The target is a PqqD family protein from Clostridiales bacterium, and the binder is a nanobody; each chain is numbered sequentially from its first residue.

Target sequence: MKIKNGFILSRVGDDMVAVATGELSGEFSNLIVLNSVGTFLWEKLSAEGGADAESLASAVLEEYEIDEKTARADISVFLDRLSAAGILEN

Starting nanobody sequence: QVQLQESGGGLVQAGGSLRLSCAGSGRISDFLFMAWFRQAPGKEREFVSSINIRVGNTVYRDSVKGRFTIARDNAANAVYLQMNSLKPEDTAVYYCAAIREGEREFYWGQGTQVTVSS

Predicted complex (target, then binder):
Amino acid sequence: MKIKNGFILSRVGDDMVAVATGELSGEFSNLIVLNSVGTFLWEKLSAEGGADAESLASAVLEEYEIDEKTARADISVFLDRLSAAGILEN
Amino acid sequence: QVQLQESGGGLVQAGGSLRLSCAGSGRISDFLFMAWFRQAPGKEREFVSSINIRVGNTVYRDSVKGRFTIARDNAANAVYLQMNSLKPEDTAVYYCAAIREGEREFYWGQGTQVTVSS
Repeated sequence: MKIKNGFILSRVGDDMVAVATGELSGEFSNLIVLNSVGTFLWEKLSAEGGADAESLASAVLEEYEIDEKTARADISVFLDRLSAAGILEN
Repeated sequence: QVQLQESGGGLVQAGGSLRLSCAGSGRISDFLFMAWFRQAPGKEREFVSSINIRVGNTVYRDSVKGRFTIARDNAANAVYLQMNSLKPEDTAVYYCAAIREGEREFYWGQGTQVTVSS
């Protein structure tokens, strides 16, 4: 899974804001606000080769003090939201 | 260089209303998004609302949904934030922000103080 090319991230206080640019901006008309965990996941999904749910779970458990069940559930919700919005590509 | 200027802040009783406006040195139709952020004393700046300038789609922070309305007015060359049912926790400096197509950073205004007394 990989985030489509054409998003930029801009930091605003504690938040990160994702904005679609170029051709993608016609498809994604809402400004996207991410908390710190959402930003962490977004950056992993934007990296070359993308990421899968297992690699994201491993990365979150290494970076954050959170139990595995909660981490996997939160990642699943996040990925479902991005997929439903059409932001992800294979 | 773009310059943004906020106006309409002030002191108001809880339950009252204020309307903030943001105007730029250029045309607002040149932006992709305009947004409002706020910063309360001792806190980080936080998102309040945004509008896609071309399409008109809006996004709101959950705590302001149903009370705040963002709108664009191309004839007045401005973006507004109508704030109703104000609460003491809405007390903050409110900042206008804007981003152009293809740019990586927001432009920021200087901020306008909103104080809600109980």

Nothing here was tested at the bench: the structures are computed, and every effect on binding is a model's prediction.

## Trial 1: F33I and E103D

The thing to know about F33I together with E103D is that the pair is predicted to strengthen the interaction with the target. In the starting design, F33 in CDR1 lies against the target's V19 and its S29, N30 and L31. I33 keeps only light contact with V19, S29 and L31. In CDR3, residue 103 grazes the target's I8 before and after. The gains are in neighbouring binder residues: F37 reaches V17, F47 reaches L31 and I99 reaches I8. The smaller isoleucine may let them settle closer, though E103D is not separated from it. Both mutations enter the reference.

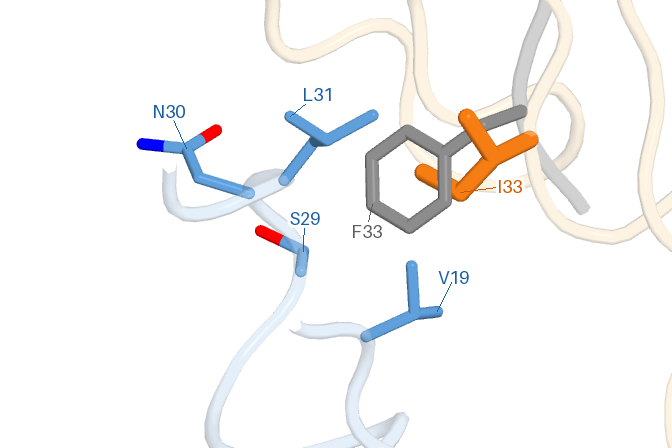
F33I in CDR1, with the old side chain in gray, the new one in orange and the target's V19, S29, N30 and L31 in blue. In every panel, a dashed line is a polar contact in that particular model; the text counts only contacts that most of the models share.

## Trial 2: N52Y and V59T

Binding to the target under N52Y and V59T, both in CDR2, is predicted to be improved. N52 hydrogen-bonds to the backbone of the target's S29; Y52 instead bonds to the backbone of A20 and covers S29 and N30. V59 has only a nonpolar contact with N30, whereas T59 hydrogen-bonds to N30 and to the backbone of L31. The binder's V55 and N57 lose contacts with S29, so the gain is not free. A plausible reason is that tyrosine offers both a broad ring and a hydroxyl, and threonine a hydroxyl that valine lacks. The reference now carries Y52 and T59.

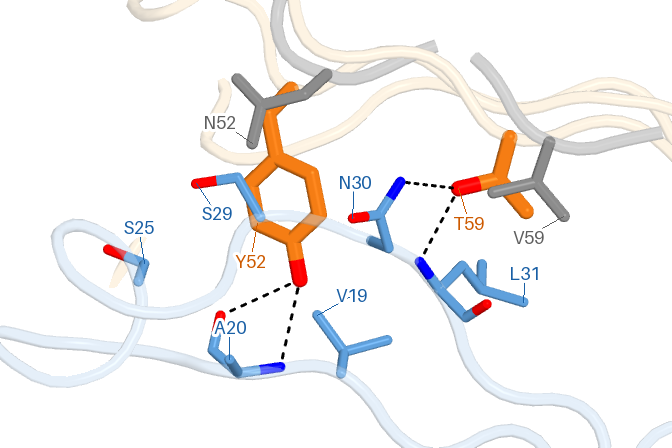
N52Y and V59T in CDR2, with the target's V19, A20, S25, S29, N30 and L31.

## Trial 3: I33M and D103N

Annotation for the binder: I33M with D103N makes it bind the target much worse, by prediction. In the reference, I33 rests against the target's L31 and D103 lies near I8. With both mutations the model finds no placement it trusts, so there are no new contacts to interpret. Methionine is longer and more flexible than isoleucine, which may suit this site poorly, but D103N also removes a negative charge and the two effects cannot be separated. The reference is unchanged.

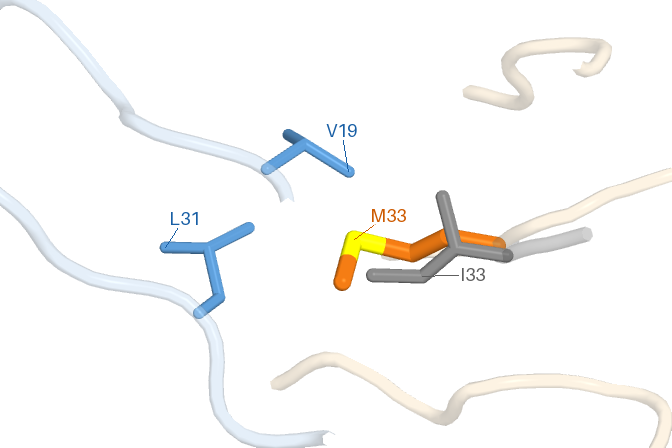
I33M in CDR1, with the target's V19 and L31.

## Trial 4: L32V and T58Y

Predicted outcome of L32V with T58Y: the pair destabilizes the complex with the target. L32 in CDR1 sits against the target's T21; the shorter V32 makes only glancing contact with A20, T21 and S25. In CDR2, the backbone of T58 hydrogen-bonds to N30, and Y58 loses that bond. T59 also loses its contact with L31, while Y52 and I99 both gain V19. Valine's smaller size may explain the weaker hold at T21, but the share of each mutation is unknown. The reference keeps L32 and T58.

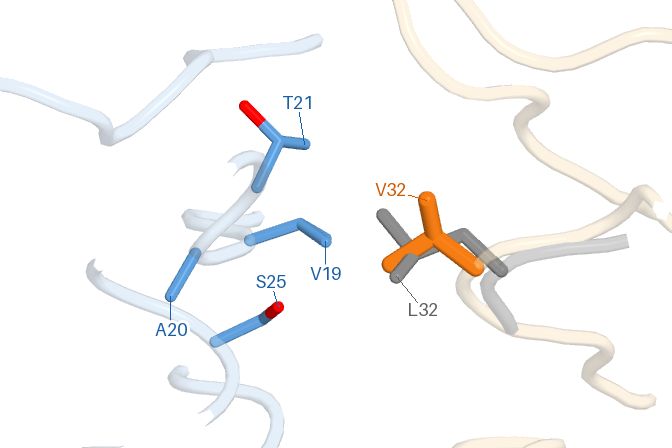
L32V in CDR1, with the target's V19, A20, T21 and S25.

## Trial 5: I33Y and I99L

When I33Y and I99L are introduced, the complex with the target is predicted to be much weaker. The contacts alone would not suggest it. Y33 touches the target's V19, S29 and L31 and hydrogen-bonds to the backbones of A20 and F28, and L99 in CDR3 keeps I8 and adds V19. The cost appears at Y52, which gives up its bond to the A20 backbone and its contact with N30. The bulkier Y33 may crowd Y52, but this is a tentative reading of a large loss. Neither mutation is kept.

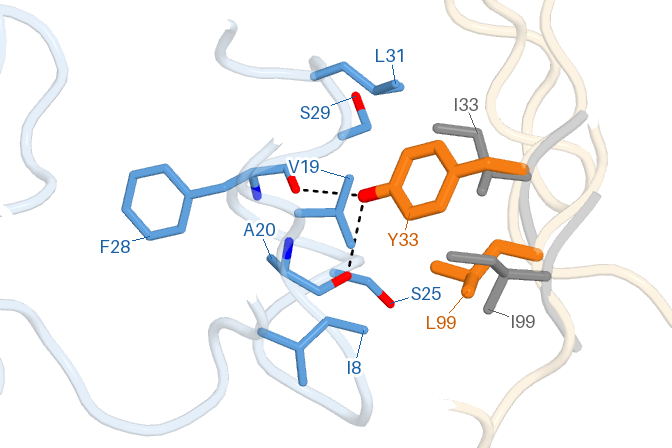
I33Y and I99L, with the target's I8, V19, A20, S25, F28, S29 and L31.

## Trial 6: I33L and T59V

The thing to know about I33L with T59V is that the pair is predicted to weaken the interaction with the target severely. L33 only grazes V19, where I33 rests against L31. V59 touches N30 but loses both of T59's hydrogen bonds, to N30 and to the L31 backbone. The T58 backbone bond to N30 disappears as well. Valine is close to threonine in size but has no hydroxyl, so the missing bonds are a likely part of the loss; I33L may contribute too. The reference stands.

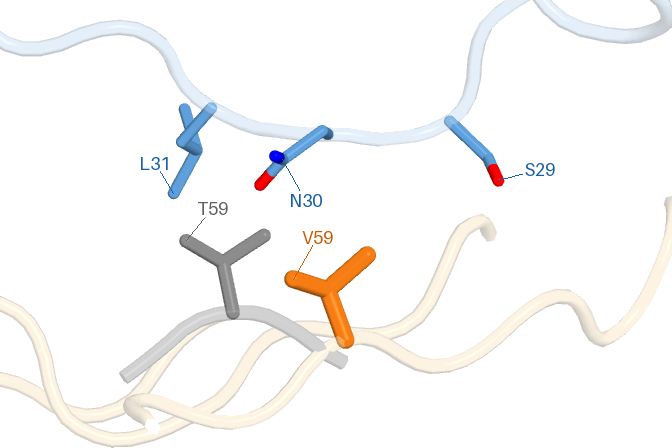
T59V in CDR2, with the target's S29, N30 and L31.

## Trial 7: Y52W and T59M

Binding to the target under Y52W and T59M is predicted to be badly impaired. In the reference, these CDR2 residues engage the target together: Y52 covers S29 and N30 and bonds to the A20 backbone, while T59 bonds to N30 and to the L31 backbone. The mutated complex has no reliably modelled arrangement. Methionine cannot replace threonine's hydroxyl, and tryptophan is larger than tyrosine; either could matter. The reference retains Y52 and T59.

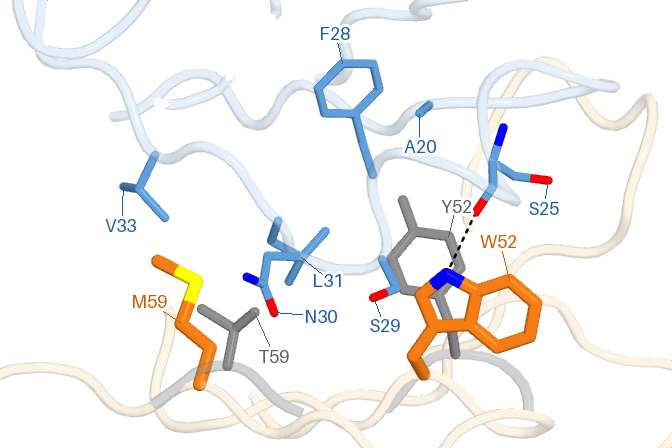
Y52W and T59M in CDR2, with the target's A20, S25, F28, S29, N30, L31 and V33.

## Trial 8: Y52W and R104W

Annotation for the binder: Y52W with R104W makes it bind the target far worse, according to the model. Y52 has the CDR2 contacts described above, and R104 in CDR3 lies only lightly against the target's I8 and L9. Again the prediction gives no dependable complex from which to read the contacts of either tryptophan. Two large aromatic residues may be hard to fit here, but the pairing leaves open which one does the harm. Neither is carried forward.

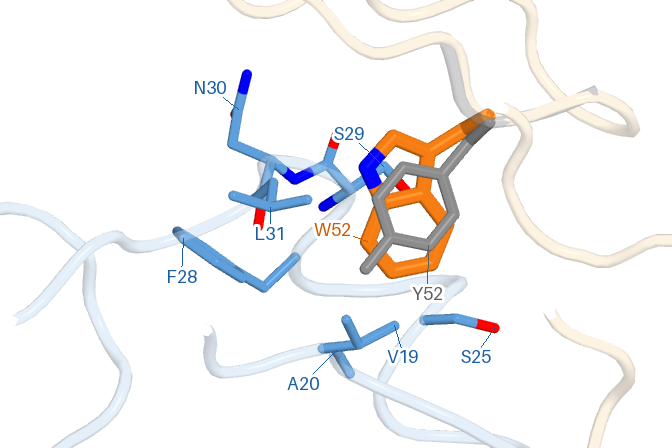
Y52W laid onto the reference's pose, with the target's V19, A20, S25, F28, S29, N30 and L31.

## Trial 9: Y52N and E101Y

Predicted outcome of Y52N with E101Y: the pair strongly destabilizes the complex with the target. N52 recovers the bond to the S29 backbone seen in the starting design, but the bond to A20 and the contact with N30 are gone. In CDR3, E101 hydrogen-bonds to the backbone of G22; Y101 only brushes S25. L32 and I33 also lose T21 and L31. The smaller asparagine probably covers less of the target than tyrosine, though E101Y shares the blame. The reference is unchanged.

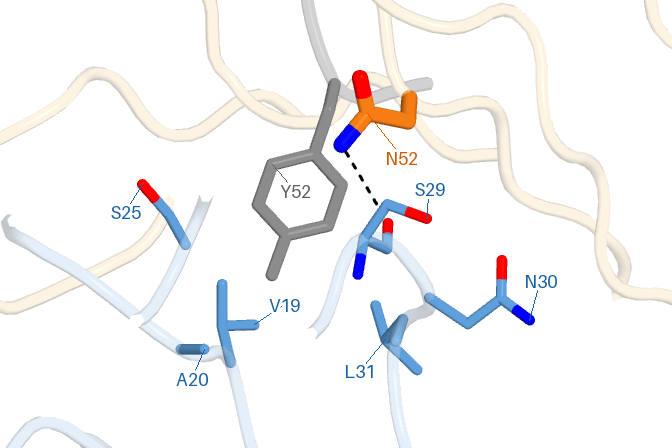
Y52N in CDR2, with the target's V19, A20, S25, S29, N30 and L31.

## Trial 10: Y52F and F106Q

When Y52F and F106Q are introduced, the complex with the target is predicted to be far weaker. Y52F removes only a hydroxyl, and with it the means of bonding to the A20 backbone. F106 in CDR3 lies against the target's S10 and V17, and F106Q puts a polar side chain there. No convincing complex emerges from the model, so the new contacts are unknown. Glutamine beside V17 is a plausible mismatch, but the trial does not isolate it. Both positions stay as they were.

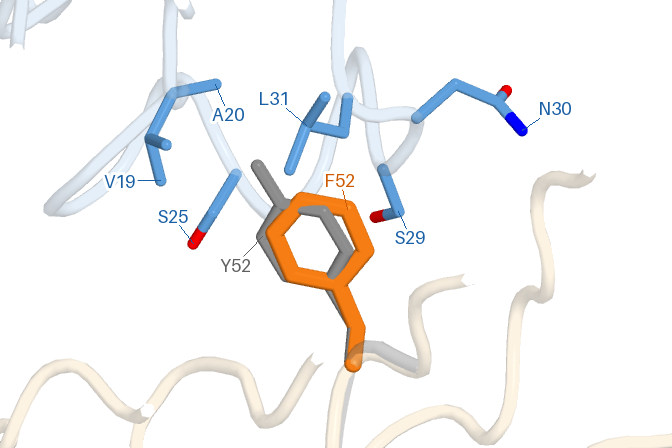
Y52F laid onto the reference's pose, with the target's V19, A20, S25, S29, N30 and L31.

## Trial 11: Y52N and N57I

The thing to know about Y52N with N57I is that the pair is predicted to weaken the interaction with the target greatly. N52 touches only S29 and makes no hydrogen bond. I57, also in CDR2, keeps N57's contact with S29. The surroundings loosen: I33 leaves L31, T58 loses its backbone bond to N30 and T59 its bond to the L31 backbone. Losing tyrosine's size and hydroxyl is a reasonable explanation, with N57I not excluded. The reference stands.

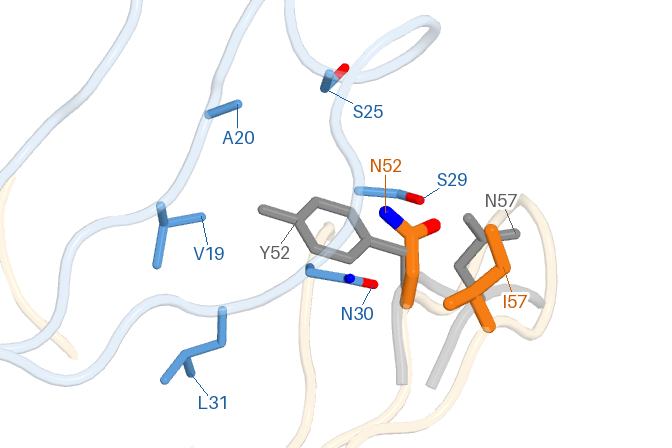
Y52N and N57I in CDR2, with the target's V19, A20, S25, S29, N30 and L31.

## Trial 12: T58H and R104V

Binding to the target under T58H and R104V is predicted to be severely impaired. T58 contributes a backbone hydrogen bond to N30, and R104 lies lightly against I8 and L9. The model is not sure enough of the mutated complex to show what H58 or V104 does. The reference contacts do not explain so large a loss, since one is made by the backbone and the other is slight. T58 and R104 remain.

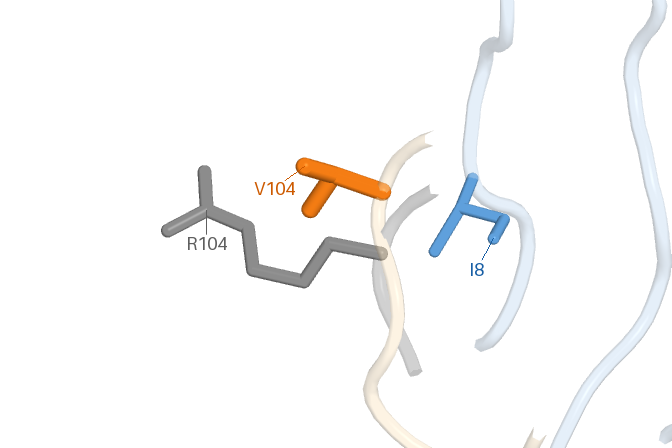
R104V in CDR3, with the target's I8.

## Trial 13: I33G and F106M

Annotation for the binder: I33G with F106M makes it bind the target much worse, as modelled. I33G removes the side chain that meets L31, and F106M replaces an aromatic ring at S10 and V17 with a flexible chain. The prediction yields no trustworthy pose. Losing nonpolar bulk at position 33 is a likely handicap, but the effect of F106M cannot be told apart from it. The reference keeps both residues.

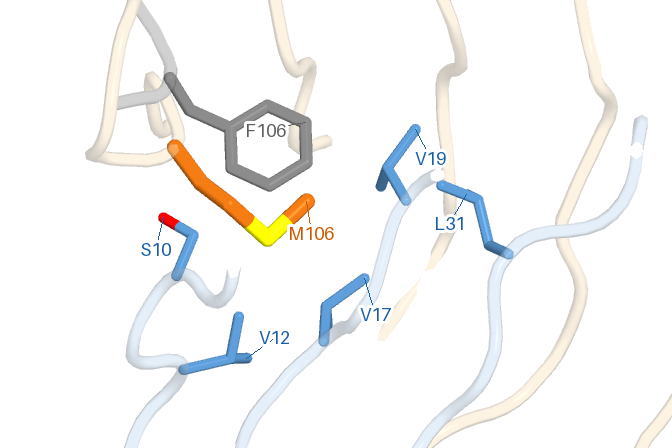
F106M in CDR3, with the target's S10, V12, V17, V19 and L31.

## Trial 14: Y52N and N57S

Predicted outcome of Y52N with N57S: the pair greatly destabilizes the complex with the target. N52 bonds to the S29 backbone, and S57 hydrogen-bonds to S29 and N30, which N57 does not do in the reference. Even so, I33 loses L31, and T58 and T59 lose their bonds to N30. The new polar contacts evidently do not compensate in the model, perhaps because asparagine lacks tyrosine's broad ring. The reference is unchanged.

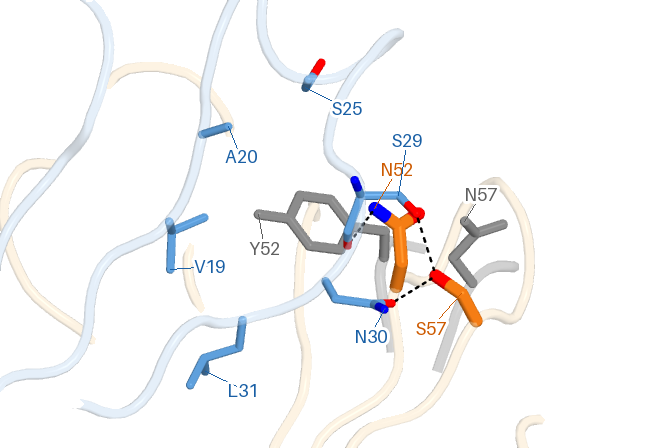
Y52N and N57S in CDR2, with the target's V19, A20, S25, S29, N30 and L31.

## Trial 15: I33L and Y52N

When I33L and Y52N are introduced, the complex with the target is predicted to be much weaker. L33 still meets L31, as I33 does. N52 keeps S29 but loses N30 and the bond to the A20 backbone, and T59 loses its bond and contact at L31. N57 gains a hydrogen bond to S29, without rescuing the design. The smaller side chain at position 52 is the likelier cause, though I33L is not cleared. Neither mutation is adopted.

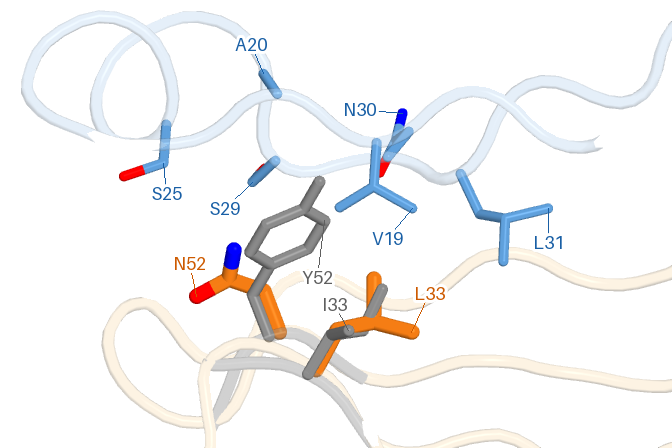
Y52N and I33L, with the target's V19, A20, S25, S29, N30 and L31.

## Trial 16: R104I and F106W

The thing to know about R104I with F106W is that the pair is predicted to leave the interaction with the target essentially alone. I104 makes a firmer contact with I8 than R104 does. W106 gives up V17 but hydrogen-bonds to S10 and reaches L31. Meanwhile E101 loses its bond to the G22 backbone. Gains and losses may simply cancel, with tryptophan preserving the aromatic character of position 106. Without an advantage, the pair is not carried forward.

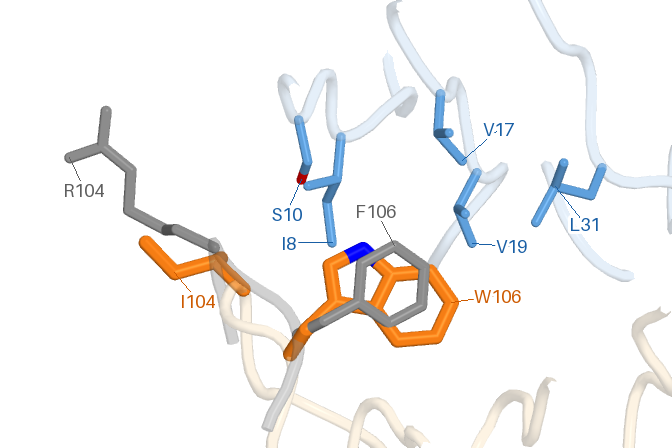
F106W and R104I in CDR3, with the target's I8, S10, V17, V19 and L31.

## Trial 17: V55T and N57G

Binding to the target under V55T and N57G is predicted to be improved. V55 in CDR2 only skims S29; T55 hydrogen-bonds to it. G57 retains slight contact with S29, where N57 had a fuller one. Y52 gains V19 and a bond to the N30 backbone while keeping its place. Threonine's hydroxyl suits the polar S29 better than valine can, which may account for part of the gain; the contribution of N57G is not isolated. Both mutations enter the reference.

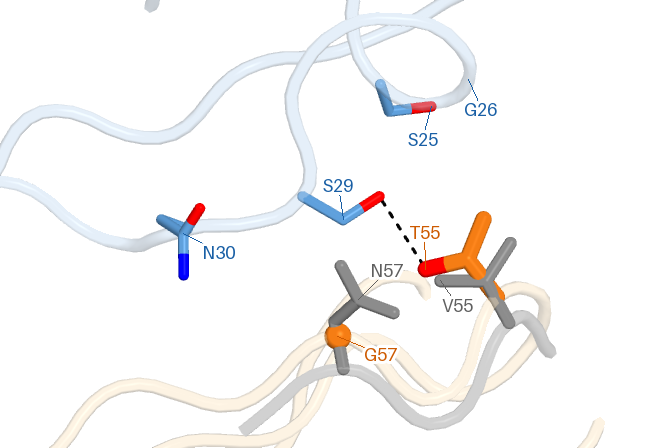
V55T and N57G in CDR2, with the target's S25, G26, S29 and N30.

## What the target asks of a binder

The best design overall is the one from trial 17, carrying F33I, E103D, N52Y, V59T, V55T and N57G. It is predicted to bind far better than the starting nanobody.

Final nanobody sequence: QVQLQESGGGLVQAGGSLRLSCAGSGRISDFLIMAWFRQAPGKEREFVSSIYIRTGGTTYRDSVKGRFTIARDNAANAVYLQMNSLKPEDTAVYYCAAIREGDREFYWGQGTQVTVSS

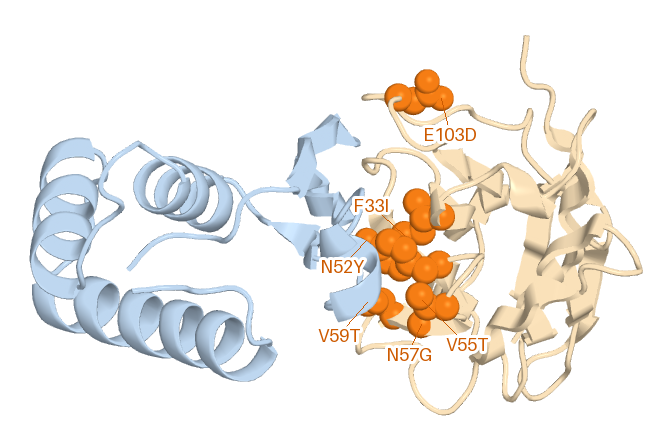
The whole final complex, with the target in pale blue, the binder in pale orange and the side chains that differ from the start as orange spheres.

The predictions favor a CDR2 built around the target's S29, N30 and L31. Position 52 wants tyrosine: every trial replacing it with asparagine, tryptophan or phenylalanine fares far worse, though always alongside a second mutation. Position 59 wants threonine, whose hydroxyl serves N30 and the L31 backbone; valine and methionine both accompany large losses. Threonine at 55 and glycine at 57 are favored as a pair.

In CDR1, isoleucine at 33 is the safest choice. Leucine, methionine, tyrosine and glycine all appear in much weaker designs, and no single property explains them all. Leucine at 32 is better left in place.

In CDR3, position 106 favors an aromatic residue facing S10 and V17: tryptophan is tolerated alongside R104I, whereas glutamine and methionine occur in poor designs. E101 offers a bond to the G22 backbone, but trial 16 holds steady without it. What to avoid, above all, is trading Y52 or T59 for residues that lose their hydrogen bonds, and judging a mutation by its new contacts alone, since trials 5 and 14 gain several and still fall far behind.